# Fitting a minibinder to an aromatic and polar site on a beta helix

How does a small protein grip a surface where aromatic rings sit beside amides and charges? Rings offer broad faces to cover, but any polar group buried along with them needs a partner to replace the water it loses. That was the problem posed by our target, a right-handed beta helix domain-containing protein from a Marinimicrobia bacterium.

Target sequence: MKLFTLSFISAIYLSLAEGITLQSVFDAAEPENGYDKYLVLEQNMIYTGEVGVYEGSVFIEGNGAIVDLNEGLGIWVYAEEAYPANLDIEFVTIINGGYNALTFNGTATGNISNCNFISNLFGIQIMDYVNISVKNCNFIDNSQYGIAVRGTTATLDEINHSNFWENGLGCGGYNENC

Starting binder, 71 residues: MKKVYLPSLDLDVEADFVESYEEDGKKMEVRTASFVDPKTGKKKPANMDVEVDDDGNVTAVIAGIFPLPDR

The predicted pose of the binder on its target:
């Protein structure tokens, strides 16, 4: 009988989810290793909510943590010439986004590695003059694309060692590694 | 024609076309906007994926608004 197991898991999940927003970790983050903000997530934690990066260089050391967007917006990186912005992120699983798990606009840049994007509308969406690299990532069960590259000027400089599975519109309109 | 209603702001915004795509026979577009937030008086960017009908009218919207700082 599976009822006992489900109850226990549900109770643990609710207790962990109440404690931490991703914004609170971002606000508290200190400069480190050449980044303006260096976020360190904990494996046994579920983080909630969204965060915006609009200037400077940010690193998220995910350590296997989960970010549960609960049908909300995700992480947005927006850059312009006067305010360059970058996000490097690793070892995080981002789930249940109502829109994109990661969004890059303007001239934003980023390195996304060893992350999982599961059950979002889109895993990653980029446009404008954005330049990103994706390595060792999984894009699973996203309702539309895993990675959506929009317009004619945004680029995936590198995409390798990544898997796309059960995404509603497929990998994302680029023809590599589908 | 170019206007898209953003329910979270109760505001019509001018939204520029980026590209079109299809989902299960539905015509979809990616659009972006730069608009003045009536609460703050500041320009805000928005991204959206919209469903359009055969006449080009927007019939559904999913949007994200990024609150840029004052600068």
């Amino acid at each position: 009988m599976k009822l006992f197991t489900l109850s226990f898991i549900s109770a643990i999940y609710l207790s962990l989810a109440e404690g931490i927003t991703l914004q609170s970790v971002f606000d508290a983050a200190e400069p480190e290793n050449g980044y303006d903000k260096y976020l360190v997530l904990e494996q046994n934690m579920i983080y909630t909510g969204e965060v915006g990066v609009y200037e400077g260089s940010v690193f998220i050391e995910g350590n296997g943590a989960i970010v549960d967007l609960n049908e909300g917006l995700g992480i947005w990186v927006y850059a312009e010439e006067a305010y360059p912005a970058n996000l490097d992120i690793e070892f995080v699983t981002i789930i249940n986004g109502g829109y994109n798990a990661l969004t890059f606009n303007g001239t934003a840049t980023g390195n996304i590695s060893n992350c999982n994007f599961i059950s979002n509308l889109f895993g990653i969406q980029i446009m404008d003059y954005v330049n990103i690299s994706v390595k060792n990532c999984n894009f699973i069960d996203n309702s539309q694309y895993g990675i959506a590259v929009r317009g004619t000027t945004a680029t995936l400089d590198e995409i390798n060692h990544s898997n796309f599975w059960e995404n509603g519109l497929g990998c994302g309109g680029y023809n590599e590694n589908c | 024609m170019k206007k898209v209603y953003l329910p979270s702001l109760d505001l019509d915004v001018e939204a520029d076309f980026v590209e079109s795509y299809e989902e299960d026979g539905k015509k979809m577009e990616v659009r972006t906007a730069s608009f003045v937030d009536p609460k703050t008086g500041k320009k805000k960017p928005a991204n959206m994926d919209v469903e359009v009908d055969d006449d080009g009218n927007v019939t559904a919207v999913i949007a994200g608004i990024f609150p840029l700082p004052d600068r």

Every structure and binding effect here was computed, and would need confirming by experiment. Each round made one substitution in the working design, the best binder up to that point.

## Round 1: V30D

We begin in the binder's third strand, where V30 rested against the target's M127 and R150. With V30D, the binder was predicted to fall far behind the working design. No reliable pose emerged. Although an arginine lay nearby, burying a carboxylate beside methionine probably cost more than any charge pairing could repay.

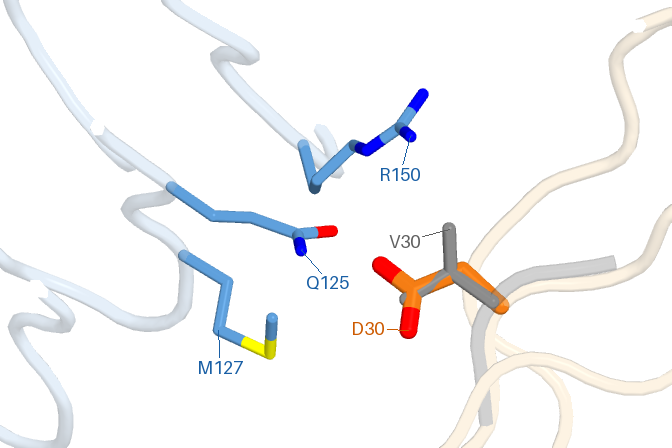
V30D laid onto the earlier pose near Q125, M127 and R150, with the old side chain gray, the new one orange and target residues blue. These views use one predicted model apiece and draw its polar contacts as dashes; the text follows the consensus of the predictions, so the two can differ.

## Round 2: Y21E

Next came Y21E in the second strand, where the tyrosine lay against the target's R150 and L169. The predicted call was a large loss of binding. The complex could not be placed with confidence, but in this design the ring may have supplied packing that glutamate could not.

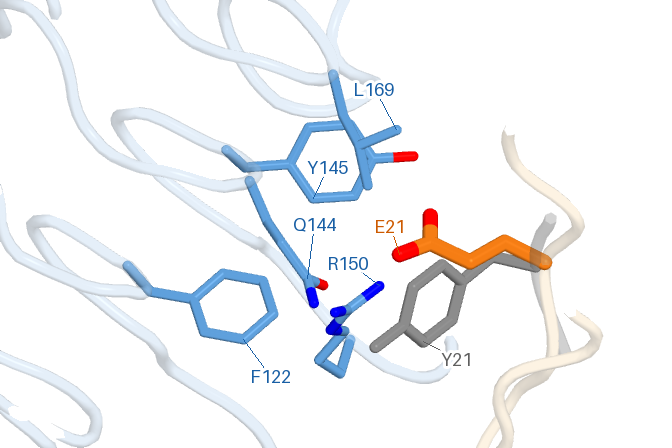
Y21E laid onto the earlier pose, near target residues including R150 and L169.

## Round 3: E19K

On the same strand, E19 formed a salt bridge with the target's R150 and a hydrogen bond to its G151 backbone. With E19K present, the modelled hold loosened sharply. Again there was no trustworthy pose. Lysine presumably turned attraction to the arginine into repulsion.

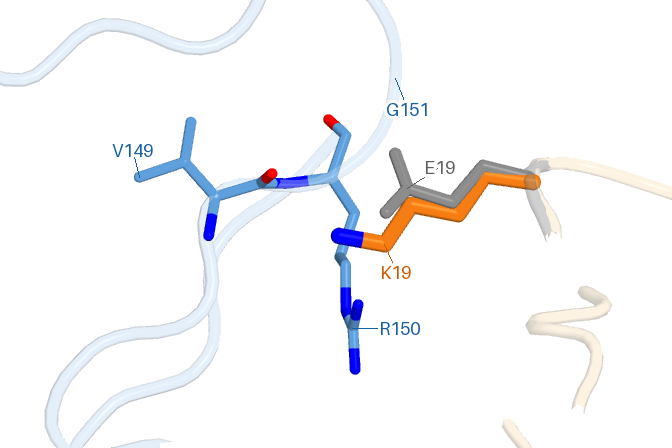
E19K laid onto the earlier pose beside the target's V149, R150 and G151.

## Round 4: V58L

V58, in the fifth strand, had no lasting contact with the target. With V58L included, the binder was predicted to outbind the working design by a wide margin, and we carried the substitution forward.

Leucine made no steady contact either. Elsewhere, the binder's F66 gained packing against the target's L73 and Y99, while its Y21 lost the target's L169 and its E23 lost the target's Q144. The larger side chain may have adjusted the binder's own packing and so its seating, though the contacts did not establish a cause.

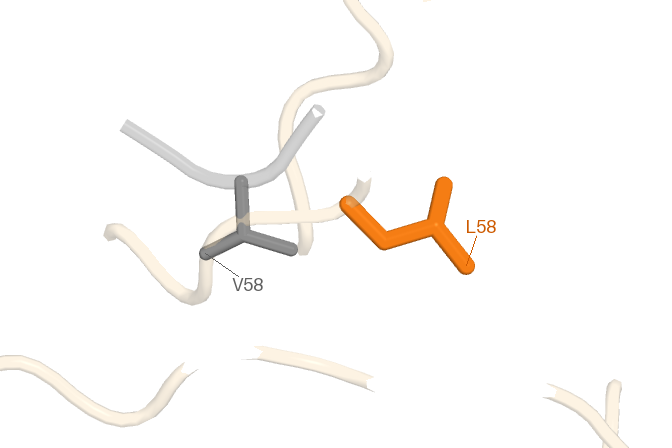
V58L, with no target residue close enough to draw.

## Round 5: D49Q

In the fourth strand, D49 made another salt bridge to the target's R150. In the models, the D49Q variant bound about as favorably as the working design, so we kept aspartate. Glutamine gave up the bridge and leaned on the target's F122, perhaps an even trade.

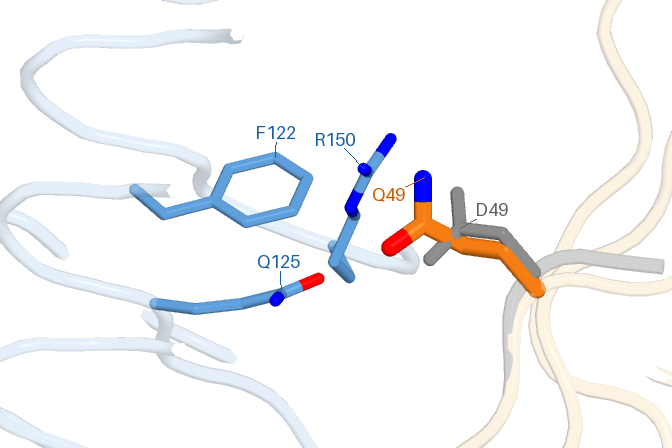
D49Q with the target's F122, Q125 and R150.

## Round 6: Y21D

By now the binder's Y21 only grazed the target's R150. Given Y21D, the binder was expected to bind much as before, and tyrosine stayed. Aspartate found no steady partner. Why was this acid tolerated when glutamate was not? The background had changed: since V58L, the ring probably had little packing left to lose.

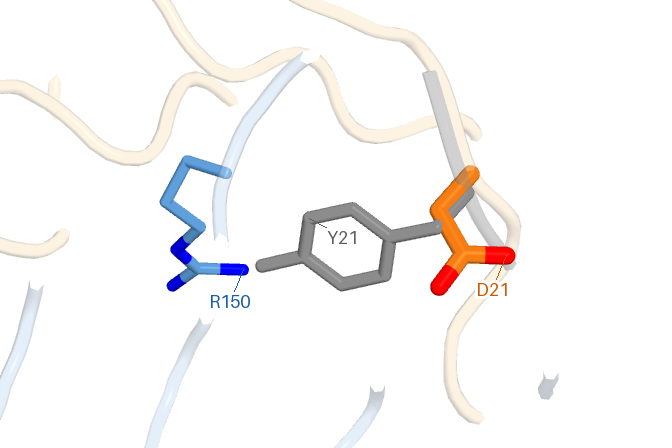
Y21D near the target's R150.

## Round 7: F66Q

F66, in the fifth strand, nestled among the target's L73, W76, Y99 and T103. F66Q left the working design as the better predicted binder. Glutamine still touched the target's W76 and hydrogen-bonded to its Y54, but apparently that could not replace a ring covering a largely nonpolar patch.

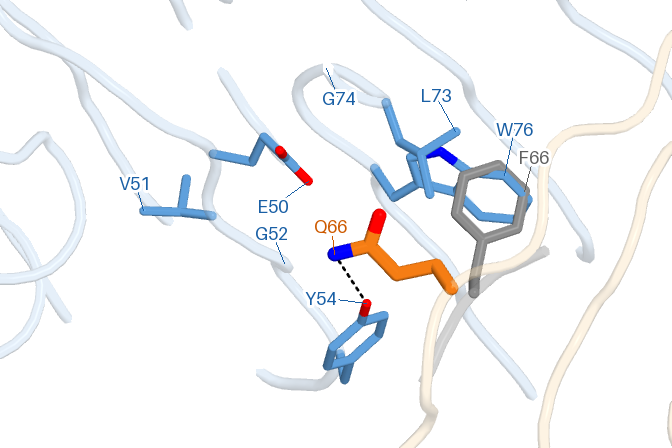
F66Q with target residues including Y54, L73 and W76.

## Round 8: V36I

We then looked at V36I, at a third-strand position without steady target contact. The prediction was essentially no change in binding, so valine remained. Isoleucine also stayed clear of the target. Evidently, enlarging a side chain away from the interface was no general recipe.

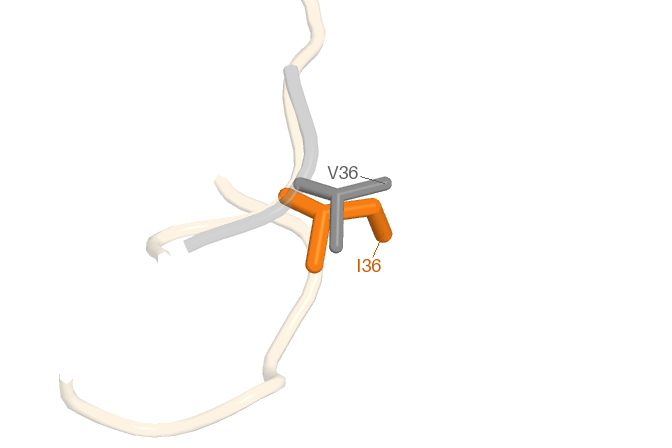
V36I, with no target residue near enough to show.

## Round 9: N47Y

N47, in the fourth strand, hydrogen-bonded to the target's N105 and lay against its M127. Once N47Y was present, the computed grip weakened greatly. Tyrosine touched the target's Y99, Q125 and M127 and hydrogen-bonded to Q125, yet lost the bond to N105. The small amide probably fitted this polar spot in a way the bulky ring could not, whatever contacts it added.

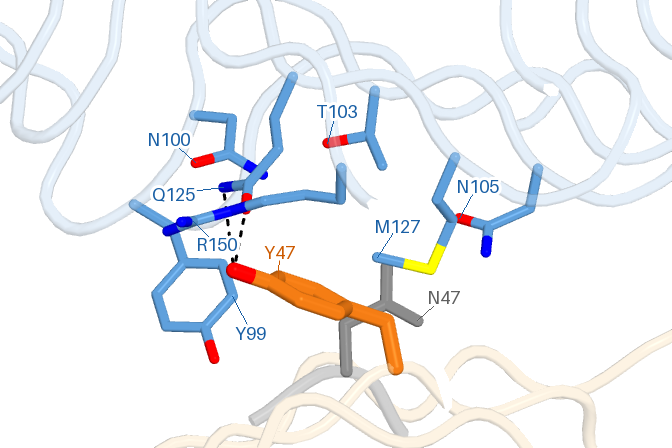
N47Y among target residues including Y99, N105, Q125 and M127.

## Round 10: T32I

T32, in the third strand, just brushed the target's M127. Carrying T32I, the binder was predicted to underperform the working design. Isoleucine only skimmed the target's M127 and D128. A greasy group beside aspartate may have been unfavorable, but such faint contacts explained little.

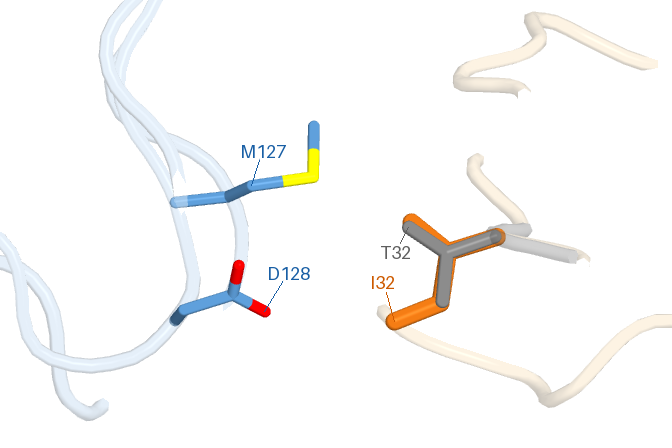
T32I beside the target's M127 and D128.

## Round 11: P45Y

P45, in the fourth strand, sat against the target's Y78. The modelled P45Y variant bound more favorably than the working design and took its place. Tyrosine kept that contact and reached the target's W76 and N105 as well, although the binder's L68 lost touch with the target's Y54. The broad ring likely covered this aromatic surface more fully than proline had.

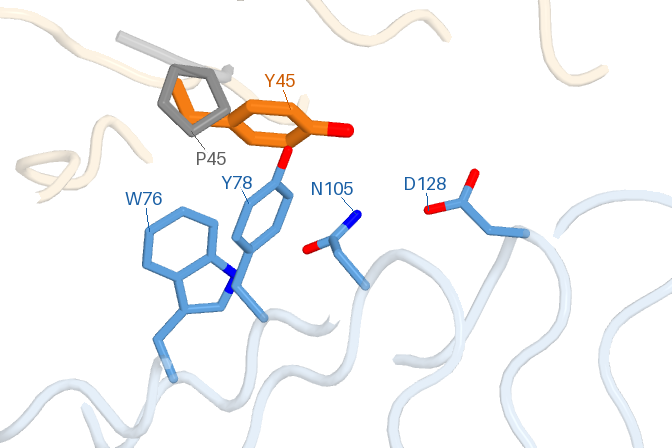
P45Y with the target's W76, Y78, N105 and D128.

## Round 12: E19Q

The binder's E19 still paired with the target's R150 and hydrogen-bonded to its G151 backbone. With E19Q, binding was expected to be about the same, and we retained glutamate. Glutamine lost the salt bridge but preserved the backbone bond, while the binder's N47 gained contact with the target's Y99. Taken with round 3, this suggested that the position could spare its negative charge but not accept a positive one.

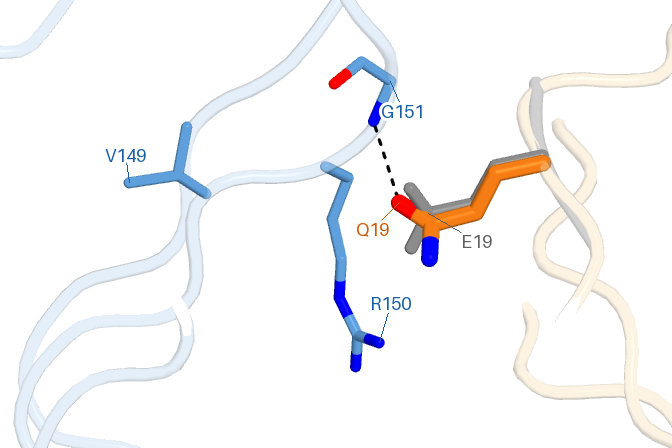
E19Q beside the target's V149, R150 and G151.

## Round 13: Y21R

Y21R replaced the tyrosine that lightly touched the target's R150. The working design remained the stronger binder in the prediction. The new arginine brought its positive charge close to that same target arginine. Repulsion seemingly outweighed a new hydrogen bond between the binder's Y45 and the target's N105.

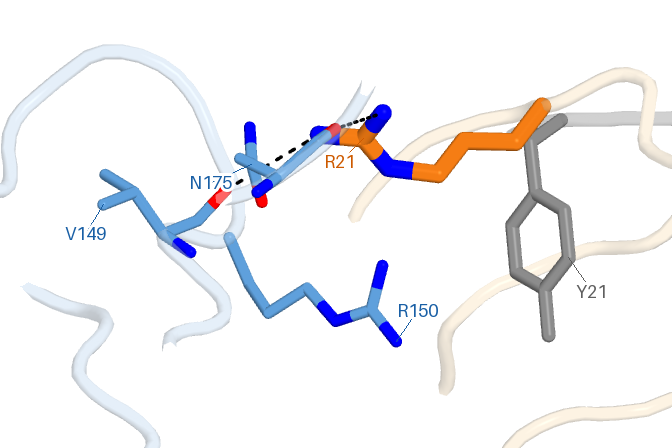
Y21R with the target's V149, R150 and N175.

## Round 14: I62Q

In the fifth strand, I62 rested on the target's Y99. For I62Q, the forecast was little effect on binding, so isoleucine stayed. Glutamine instead contacted the target's L121 and hydrogen-bonded to its Q144, which plausibly offset the lost packing.

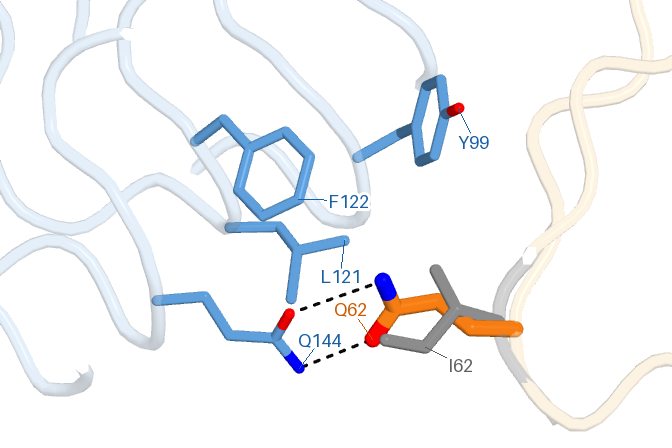
I62Q with the target's Y99, L121, F122 and Q144.

## Round 15: A63Y

Next door, the binder's A63 made only glancing contact with the target's Y99. With A63Y in place, the predicted hold was about unchanged, and we kept alanine. The ring hardly engaged that tyrosine either. The binder's N47 gained packing and a backbone hydrogen bond with the target's Y99, but its I62 lost that residue and its E19 lost the salt bridge. These shifts may have cancelled.

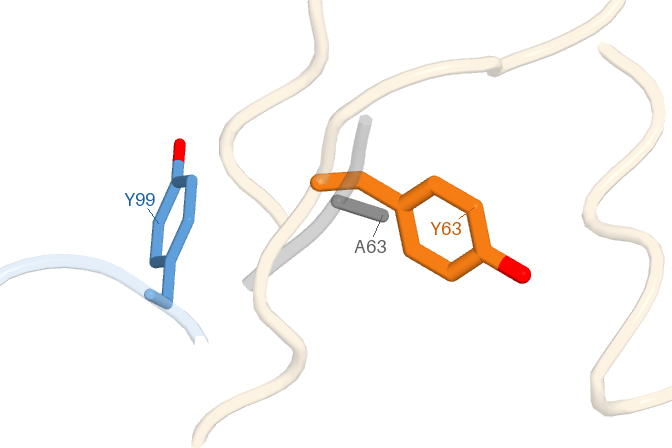
A63Y near the target's Y99.

## Round 16: I62M

I62M again replaced the isoleucine lying on the target's Y99. The variant was predicted to track the working design closely and was not adopted. Methionine settled against the target's L121 and Q144, much as glutamine had, suggesting that this position had alternative partners of similar worth.

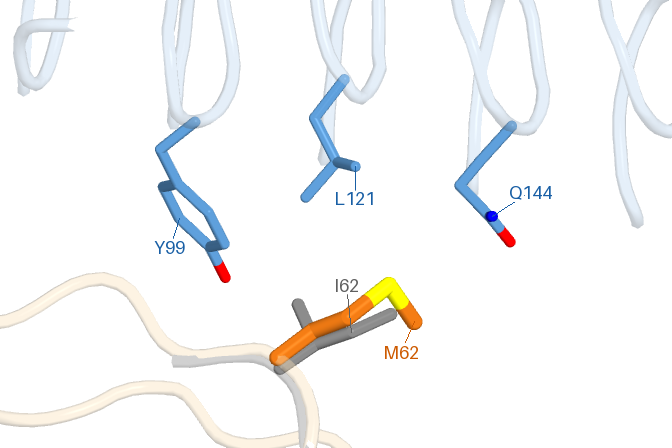
I62M with the target's Y99, L121 and Q144.

## What the predictions favored

The best design combined V58L and P45Y. It was predicted to bind far better than the start, with a confidently modelled interface.

Final binder: MKKVYLPSLDLDVEADFVESYEEDGKKMEVRTASFVDPKTGKKKYANMDVEVDDDGNLTAVIAGIFPLPDR

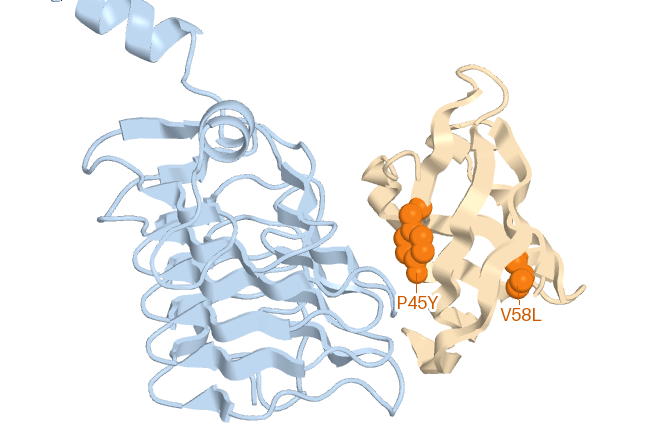
The final complex, with the target pale blue, the binder pale orange and the side chains changed from the start as orange spheres.

So what did this target want? The predictions favored rings over its aromatic face: binder Y45 on the target's W76 and Y78, and binder F66 among its L73, W76, Y99 and T103. The binder's following loop extended that coverage through L68, P69 and R71, the last pairing with the target's E80, though these positions were never varied. At binder position 47, the models preferred a small amide bonded to the target's N105, and at 58, away from the interface, leucine over valine.

Around the target's R150, they favored nonpolar valine at binder position 30 and accepted either an acid or glutamine at 19 and 49, tested singly. Position 62 tolerated both polar and nonpolar side chains. The choices they argued against were positive charge at 19 or 21, an acid at 30, stripping the ring from 21 while it still packed, isoleucine at 32, a bulky ring at 47 and glutamine in place of the ring at 66.